# Nanobody replacements against a CoA-binding protein

Target, a CoA-binding protein: MIMKFISTADSHLSSKNIAVAGVSKDLAKFGGKVFKNLKKRGYNVYPVNPKIEIFEGQKCFANIKDLPEDVELLVCVTPPSITEKLVKEAVDKGIKQIWLQPGAESQRAIELCEENEVSVLFNTCIMMNF

Starting nanobody, numbered sequentially along the chain: QVQLQESGGGLVQAGESLRLSCAASGGISSIKVMGWFRQAPGKEREFVASITRRGYANYAMDFVKGRFTISRDNSKNTLYLQMNSLKPEDTAVYYCAAADNYLRLNRPEGWDYWGQGTQVTVSS

Backbone model:
Amino acid sequence: MIMKFISTADSHLSSKNIAVAGVSKDLAKFGGKVFKNLKKRGYNVYPVNPKIEIFEGQKCFANIKDLPEDVELLVCVTPPSITEKLVKEAVDKGIKQIWLQPGAESQRAIELCEENEVSVLFNTCIMMNF
Amino acid sequence: QVQLQESGGGLVQAGESLRLSCAASGGISSIKVMGWFRQAPGKEREFVASITRRGYANYAMDFVKGRFTISRDNSKNTLYLQMNSLKPEDTAVYYCAAADNYLRLNRPEGWDYWGQGTQVTVSS
């Protein structure tokens, strides 16, 4: 009805091509859980971690610049200082939607998103927004 | 000093709608995020929704998604909460809040400024 009331989460989750940064071989950690959850839901998901070459049987990207151009949403499951670097790279690449998982939030990263008109979500878990 | 004043609370029937407003005044240039919390009788104050200056909104996951809409008018320094399909469980004092930061805003401790609250009562 009124277009201005569409939630930011709904916009992010309408994406098809998602990158998840901070995937980990430690199955107890959330990076891998987020990756697997999104794949199970039917998204096309690209894993990002510079320390991993292959994750869950697919190429793991070392950085944001090498991601396919069709990536619409970046999900960060990384420590705040790493998140800042990834967000800067994502803004430079033209990614317009960024989701910072709980624990990944950086004040400066969110400021960069606001300054560059990048739709940012934080303080909420993507897996709980379905 | 930032001051927040809520209005628009009241008594309504289940299934009806209310719109809450919160006027912000004072030293508001530092405010990064505005939001709503609520406190039901016998419960702790809980996060309802937040919105950044650019309009990026976050909602509490379990009880408000799809029924509540947060918005802000930066030209009037006013925050809104549109509450649709109200249920008796939504009965609470609703608080406007503002923060000079972006961290831990799903918790009351992350917020710097608070209004006095407005009562919303939903009868069955």

All structures here are predictions, and every outcome is computed from their interfaces rather than measured.

## CDR2 and CDR3 beside the target's Gln107–Glu114 helix

Trial 1, p.Asn101His, scores above the starting nanobody and becomes the working design. In CDR3, the original asparagine only grazes target Gln107, and histidine does the same. The ring may subtly influence the shape of the loop, but the contacts do not explain the gain.

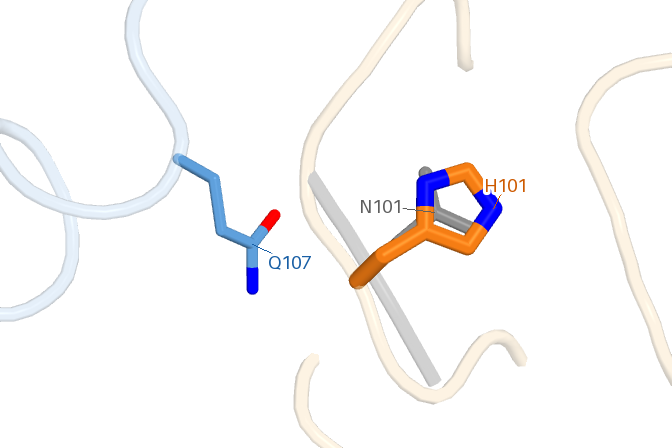
Replacement p.Asn101His beside target Gln107, with the old side chain in gray, the new one in orange and target residues in blue. Only one of the repeated predictions is pictured each time, with dashes for its possible hydrogen bonds; the text counts only contacts that most of the models share.

In trial 2, p.Tyr56His scores below the working design and is set aside. The CDR2 tyrosine lies against target Glu114, Val118 and Ser119. Histidine keeps the Ser119 contact and hydrogen-bonds to Glu114, but no longer reaches Val118. Nearby, binder Asn58 picks up target Leu121, while the backbone of binder Arg54 loses its hydrogen bond to Glu114. A polar ring may suit this site poorly because it disturbs the existing bonding around that glutamate.

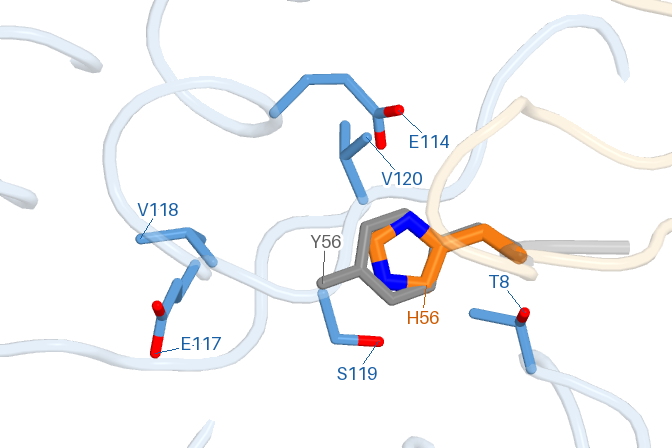
Replacement p.Tyr56His among target Glu114, Val118, Ser119 and neighboring residues.

Trial 3, p.Asp100Arg, scores about level with the working design and is not kept. Either side chain at this CDR3 position makes only marginal contact with target Gln107, although framework Thr69 of the binder loses touch with target Phe5. Tolerance of a full charge reversal suggests that position 100 contributes little to the interface.

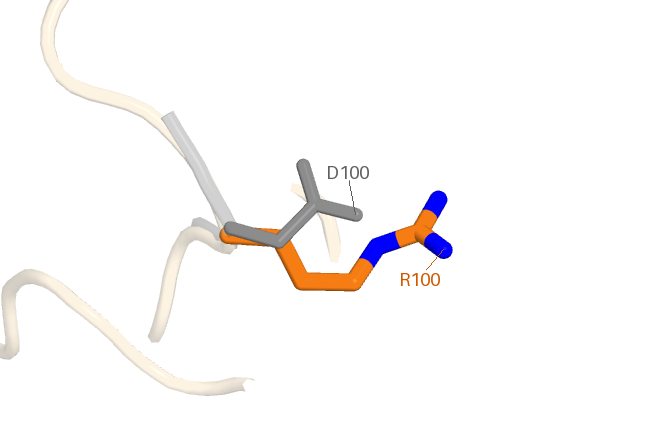
Replacement p.Asp100Arg, with no target residue close enough to be drawn.

With p.Arg53Ala, trial 4 scores below the working design, so the CDR2 arginine stays. Both arginine and alanine merely brush target Glu114. Binder Thr69 again leaves target Phe5, but that carried no evident cost in trial 3. The contacts therefore give no clear cause, though a positive charge may be useful near this acidic part of the target.

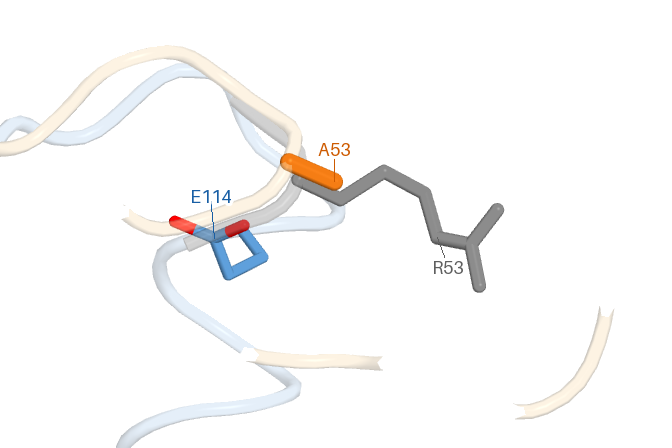
Replacement p.Arg53Ala near target Glu114.

## The target's N-terminal segment and the region around Phe122

Trial 5, p.Ile51Leu, scores above the working design and is carried forward together with His101. Isoleucine at this CDR2 position has no consistent contact with the target, whereas leucine rests against target Phe5. Leucine branches one carbon farther from the backbone, which may bring its methyl groups within reach of the aromatic ring.

The surroundings adjust as well. Binder Ala57 gains a main-chain hydrogen bond with the backbone of target Thr8, binder Tyr59 bonds to the backbone of target Phe5, and binder Asn58 meets target Leu121. The framework gives up the contacts of Met61 with target Met128 and of Thr69 with target Phe5. The net effect appears to be a closer fit between CDR2 and the target's N-terminal segment.

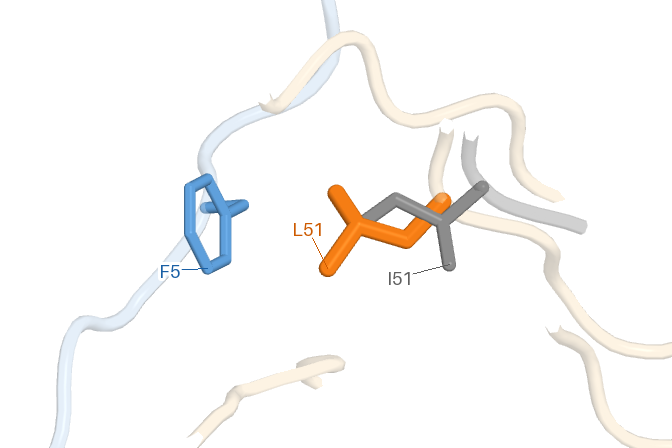
Replacement p.Ile51Leu next to target Phe5.

For p.Asn58Leu, trial 6 scores about the same as the working design, which retains asparagine. The CDR2 asparagine touches target Leu121, and leucine extends that contact to target Thr124. Binder Ala57 also reaches target Phe5, but framework Asp73 loses its hydrogen bond to the backbone of target Met1. The site seems to accept either a polar or a nonpolar side chain of this size.

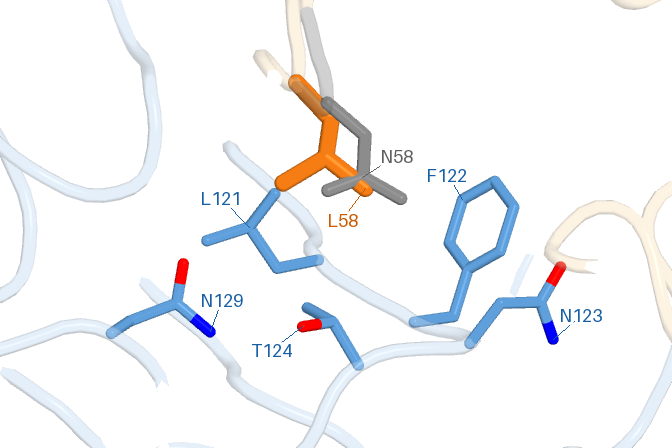
Replacement p.Asn58Leu with target Leu121, Phe122, Asn123, Thr124 and Asn129.

Trial 7, p.Leu105Gln, scores far below the working design and is dropped. The backbone of this CDR3 leucine hydrogen-bonds to target Asn123. Glutamine loses the bond and only skims target Phe122 and Asn123, and a new bond from the backbone of binder Tyr102 to Asn123 does not compensate. Because the lost bond belongs to the main chain, the leucine side chain probably acts indirectly, holding the loop in a shape that a polar residue does not support.

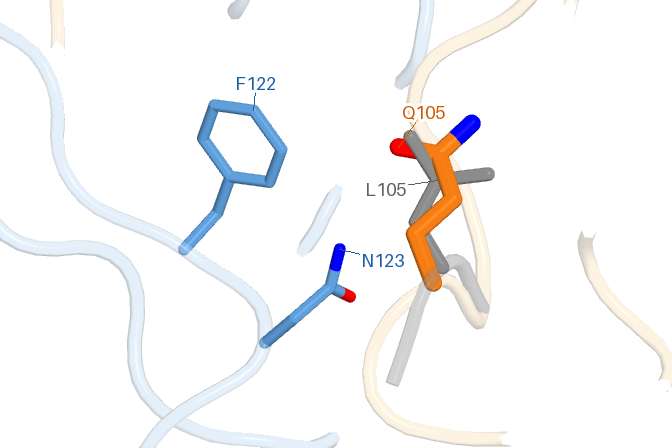
Replacement p.Leu105Gln beside target Phe122 and Asn123.

In trial 8, p.Ala57Leu scores far below the working design and is also discarded. The CDR2 alanine lies close enough to target Thr8 for their backbones to hydrogen-bond. Leucine adds contact with target Phe5 and Ser7 and keeps a bond from its own backbone to Thr8, but the main-chain pairing disappears.

Although binder Asn58 gains a bond to the backbone of target Phe122, other losses spread along the binder: the salt bridge from Arg54 to target Glu117, the bond from Tyr59 to the target Phe5 backbone, and the contact of Thr69 with target Lys4. A bulky nonpolar side chain probably wedges apart chains that need to lie close together.

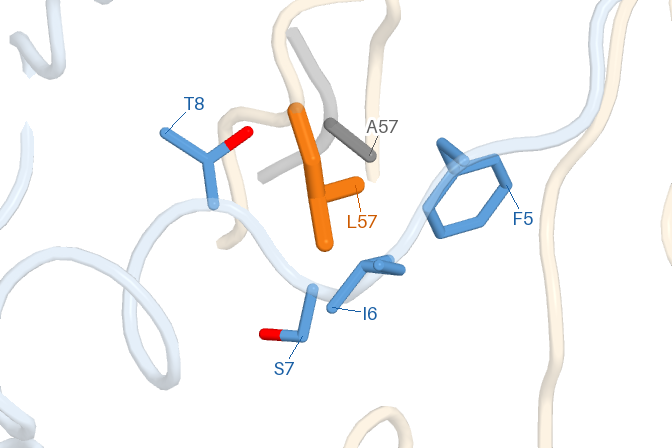
Replacement p.Ala57Leu along target Phe5, Ile6, Ser7 and Thr8.

## The helix face and its borders

Trial 9, p.Thr52Ser + p.Tyr102Glu, scores far below the working design, and neither replacement is kept. In the working design, CDR2 Thr52 hydrogen-bonds to target Glu114 and touches both Glu114 and Phe122. CDR3 Tyr102 spreads over target Gln107, Ile110, Glu111, Glu114 and Phe122, with its backbone bonded to Gln107.

The variant cannot be placed reliably on the target, so its contacts are unknown. Serine removes a methyl group, while glutamate removes an aromatic ring and would bring negative charge close to the target's glutamates. Either change could contribute.

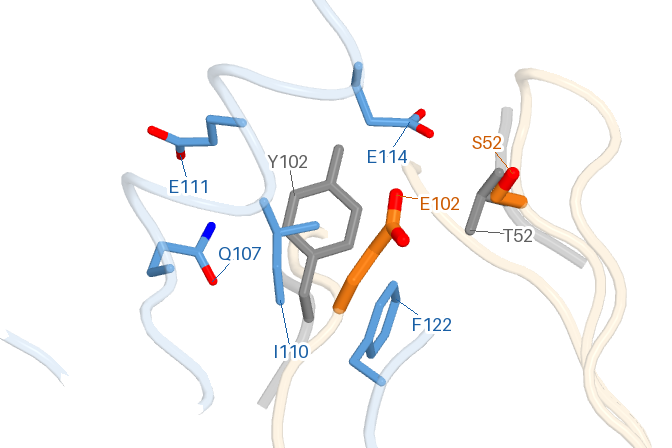
Replacements p.Thr52Ser + p.Tyr102Glu laid onto the working design's pose, with target Gln107, Ile110, Glu111, Glu114 and Phe122.

The CDR2 pair p.Leu51Phe + p.Gly55Trp, in trial 10, scores far below the working design and is rejected. Leu51 sits against target Phe5 and Gly55 just brushes it, yet neither aromatic substitute holds a lasting contact with the target. The backbone pairing of binder Ala57 with target Thr8 is lost, as are the bond from binder Tyr59 to target Phe5 and the contact of binder Met61 with target Asn129. The rings may be too large, or the loop may need glycine's flexibility; this trial cannot separate the two.

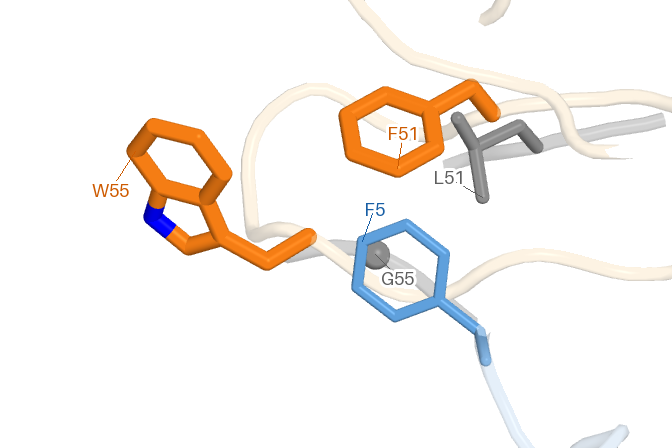
Replacements p.Leu51Phe + p.Gly55Trp near target Phe5.

Trial 11, p.His101Asn + p.Tyr102Trp, scores far below the working design, leaving His101 and Tyr102 in place. Position 101 remains at the fringe of target Gln107. Tryptophan covers the same target residues as tyrosine but lacks the backbone bond to Gln107. Binder Thr52 loses both its bond to target Glu114 and its contact with target Phe122, and binder Leu103 leaves Gln107, while binder Ala57 gains target Phe5. The larger ring may displace its neighbors, but the trial also undoes the favorable replacement of trial 1, so tryptophan cannot be blamed alone.

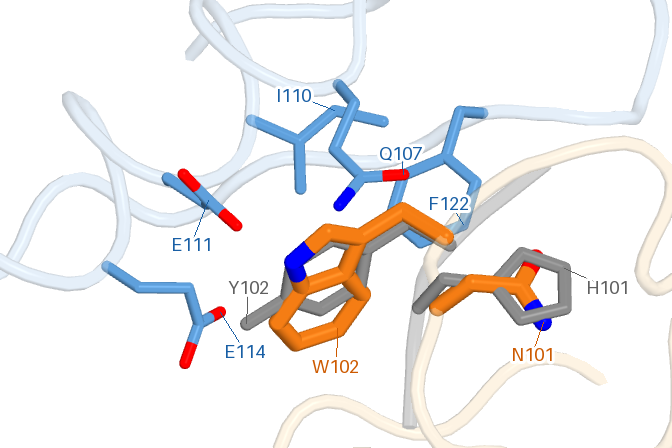
Replacements p.His101Asn + p.Tyr102Trp with target Gln107, Ile110, Glu111, Glu114 and Phe122.

On its own, p.Tyr102Arg in trial 12 scores far below the working design and is not adopted. Tyrosine's broad footprint on the helix gives way to a prediction with no dependable binding arrangement. Arginine might seem a natural partner for target Glu111 and Glu114, but this patch also includes Ile110 and Phe122. It appears to need a flat ring of the right size more than a complementary charge.

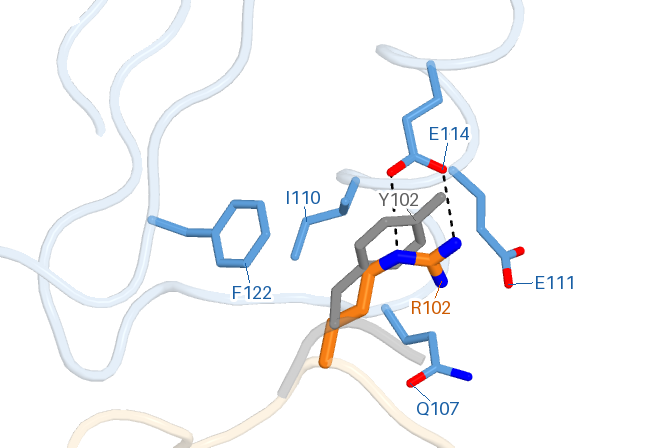
Replacement p.Tyr102Arg facing target Gln107, Ile110, Glu111, Glu114 and Phe122.

Trial 13, p.Arg104Asn, scores roughly even with the working design, so arginine remains. Both side chains at this CDR3 position are only in glancing contact with target Asn123. Elsewhere, binder Ala57 gains target Phe5 and binder Asp73 loses its bond to target Met1. The positive charge at position 104 seems dispensable.

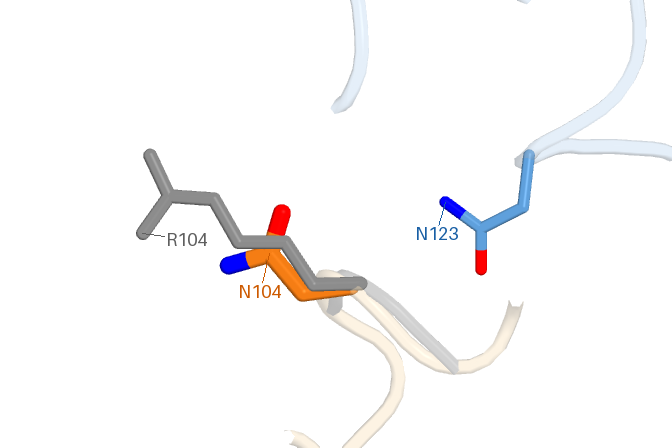
Replacement p.Arg104Asn near target Asn123.

## CDR2 between Phe5 and Ser119, and the CDR3 flank

In trial 14, p.Tyr56Lys + p.Leu103Thr scores far below the working design and is set aside. CDR2 Tyr56 lies on target Glu114, Val118 and Ser119, and CDR3 Leu103 on target Glu105 and Gln107. No trustworthy placement emerges for the variant. Both replacements make a contacting side chain more polar, which could weaken packing in both loops, but their separate effects are unknown.

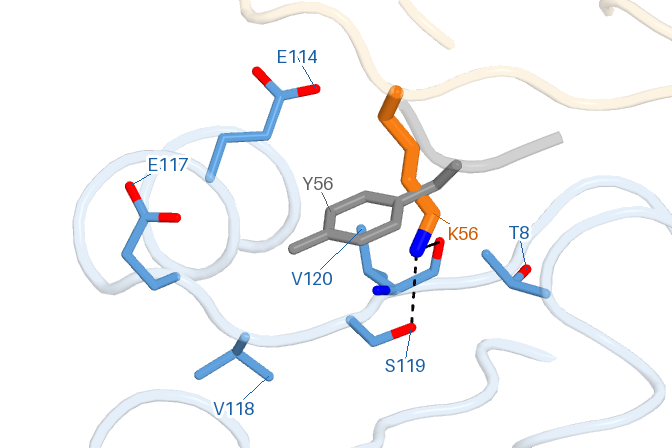
Replacement p.Tyr56Lys among target Glu114, Glu117, Val118, Ser119 and neighboring residues.

Trial 15, p.Tyr56Met + p.Ala57Thr, scores above the working design, and both CDR2 replacements are carried forward. Of tyrosine's contacts, methionine retains only target Ser119. Threonine gives up alanine's main-chain pairing with target Thr8 but keeps the bond from its own backbone to that residue. Its hydroxyl adds hydrogen bonds to the backbones of target Ile6 and Thr8 and to the Thr8 side chain.

Binder Met61 regains target Met128, while binder Tyr59 loses its links to target Phe5 and Ser7, and binder Thr69 leaves target Lys4. A compact hydroxyl side chain plausibly satisfies exposed backbone groups that the leucine of trial 8 could not. Neither replacement is tested alone, however, so the gain belongs to the pair.

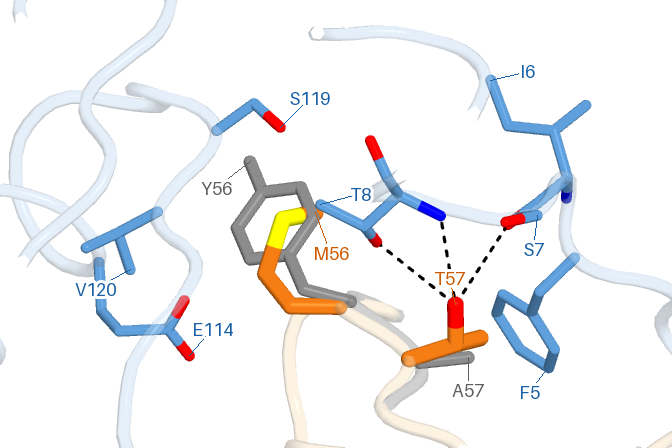
Replacements p.Tyr56Met + p.Ala57Thr with target Phe5, Ile6, Ser7, Thr8, Glu114, Ser119 and Val120.

With p.Leu51Ile + p.Arg104Glu, trial 16 scores far below the working design and is not kept. Isoleucine at CDR2 position 51 loses leucine's contact with target Phe5, while glutamate at CDR3 position 104, like arginine, hardly reaches target Asn123. Binder Thr57 loses its bond to the target Ile6 backbone, and framework Arg72 loses both its backbone pairing with target Met3 and its contact with Phe5. Binder Tyr59 and Thr69 return to target Ser7 and Phe5, respectively. The pattern agrees with the preference for leucine seen in trial 5, although the added negative charge may also be costly.

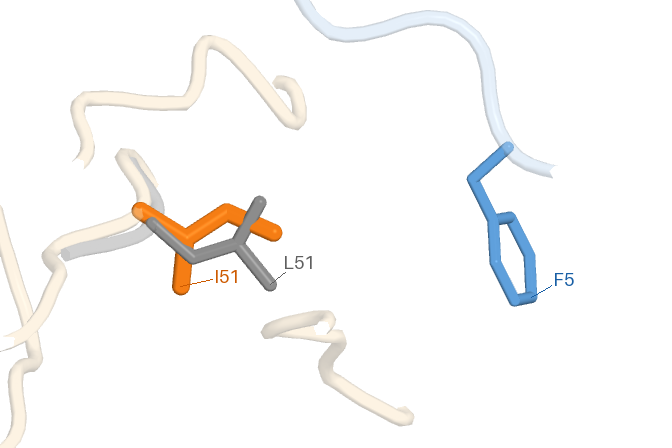
Replacement p.Leu51Ile next to target Phe5.

## The resulting interface

The best design overall is that of trial 15, which carries p.Ile51Leu + p.Tyr56Met + p.Ala57Thr + p.Asn101His. It scores far above the starting nanobody, and its interface is predicted with confidence.

Final nanobody: QVQLQESGGGLVQAGESLRLSCAASGGISSIKVMGWFRQAPGKEREFVASLTRRGMTNYAMDFVKGRFTISRDNSKNTLYLQMNSLKPEDTAVYYCAAADHYLRLNRPEGWDYWGQGTQVTVSS

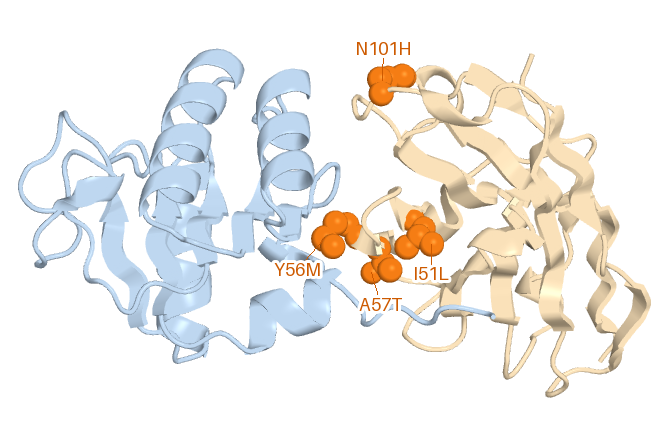
The whole final complex, with the target in pale blue, the binder in pale orange and side chains that differ from the start as orange spheres.

On the target's helix face, the predictions favor tyrosine at binder position 102, covering target Gln107 through Glu114 and Phe122. Binder Thr52 and Arg54 hydrogen-bond to Glu114 beside it, and retaining Arg53 is preferred. In CDR3, leucine at 105 appears to support the backbone bond to target Asn123, Leu103 lies along target Glu105 to Gln107, and histidine at 101 outscores asparagine for reasons the contacts do not reveal.

At the target's N-terminal segment, the predictions favor leucine at binder position 51 against Phe5 and a small side chain at 57. The best combination puts threonine there, bonded to target Ile6 and Thr8, with methionine at 56 against target Ser119. Framework Arg72, Asp73 and Tyr80 extend the modelled interface to the target's first residues.

Binder positions 58, 100 and 104 each tolerate the single replacement tried. The predictions argue against leucine at 57, histidine at 56, glutamine at 105 and arginine at 102. With less certainty, because they appear only in pairs, they also disfavor large aromatics at 51 and 55, glutamate or tryptophan at 102, and lysine at 56 combined with threonine at 103.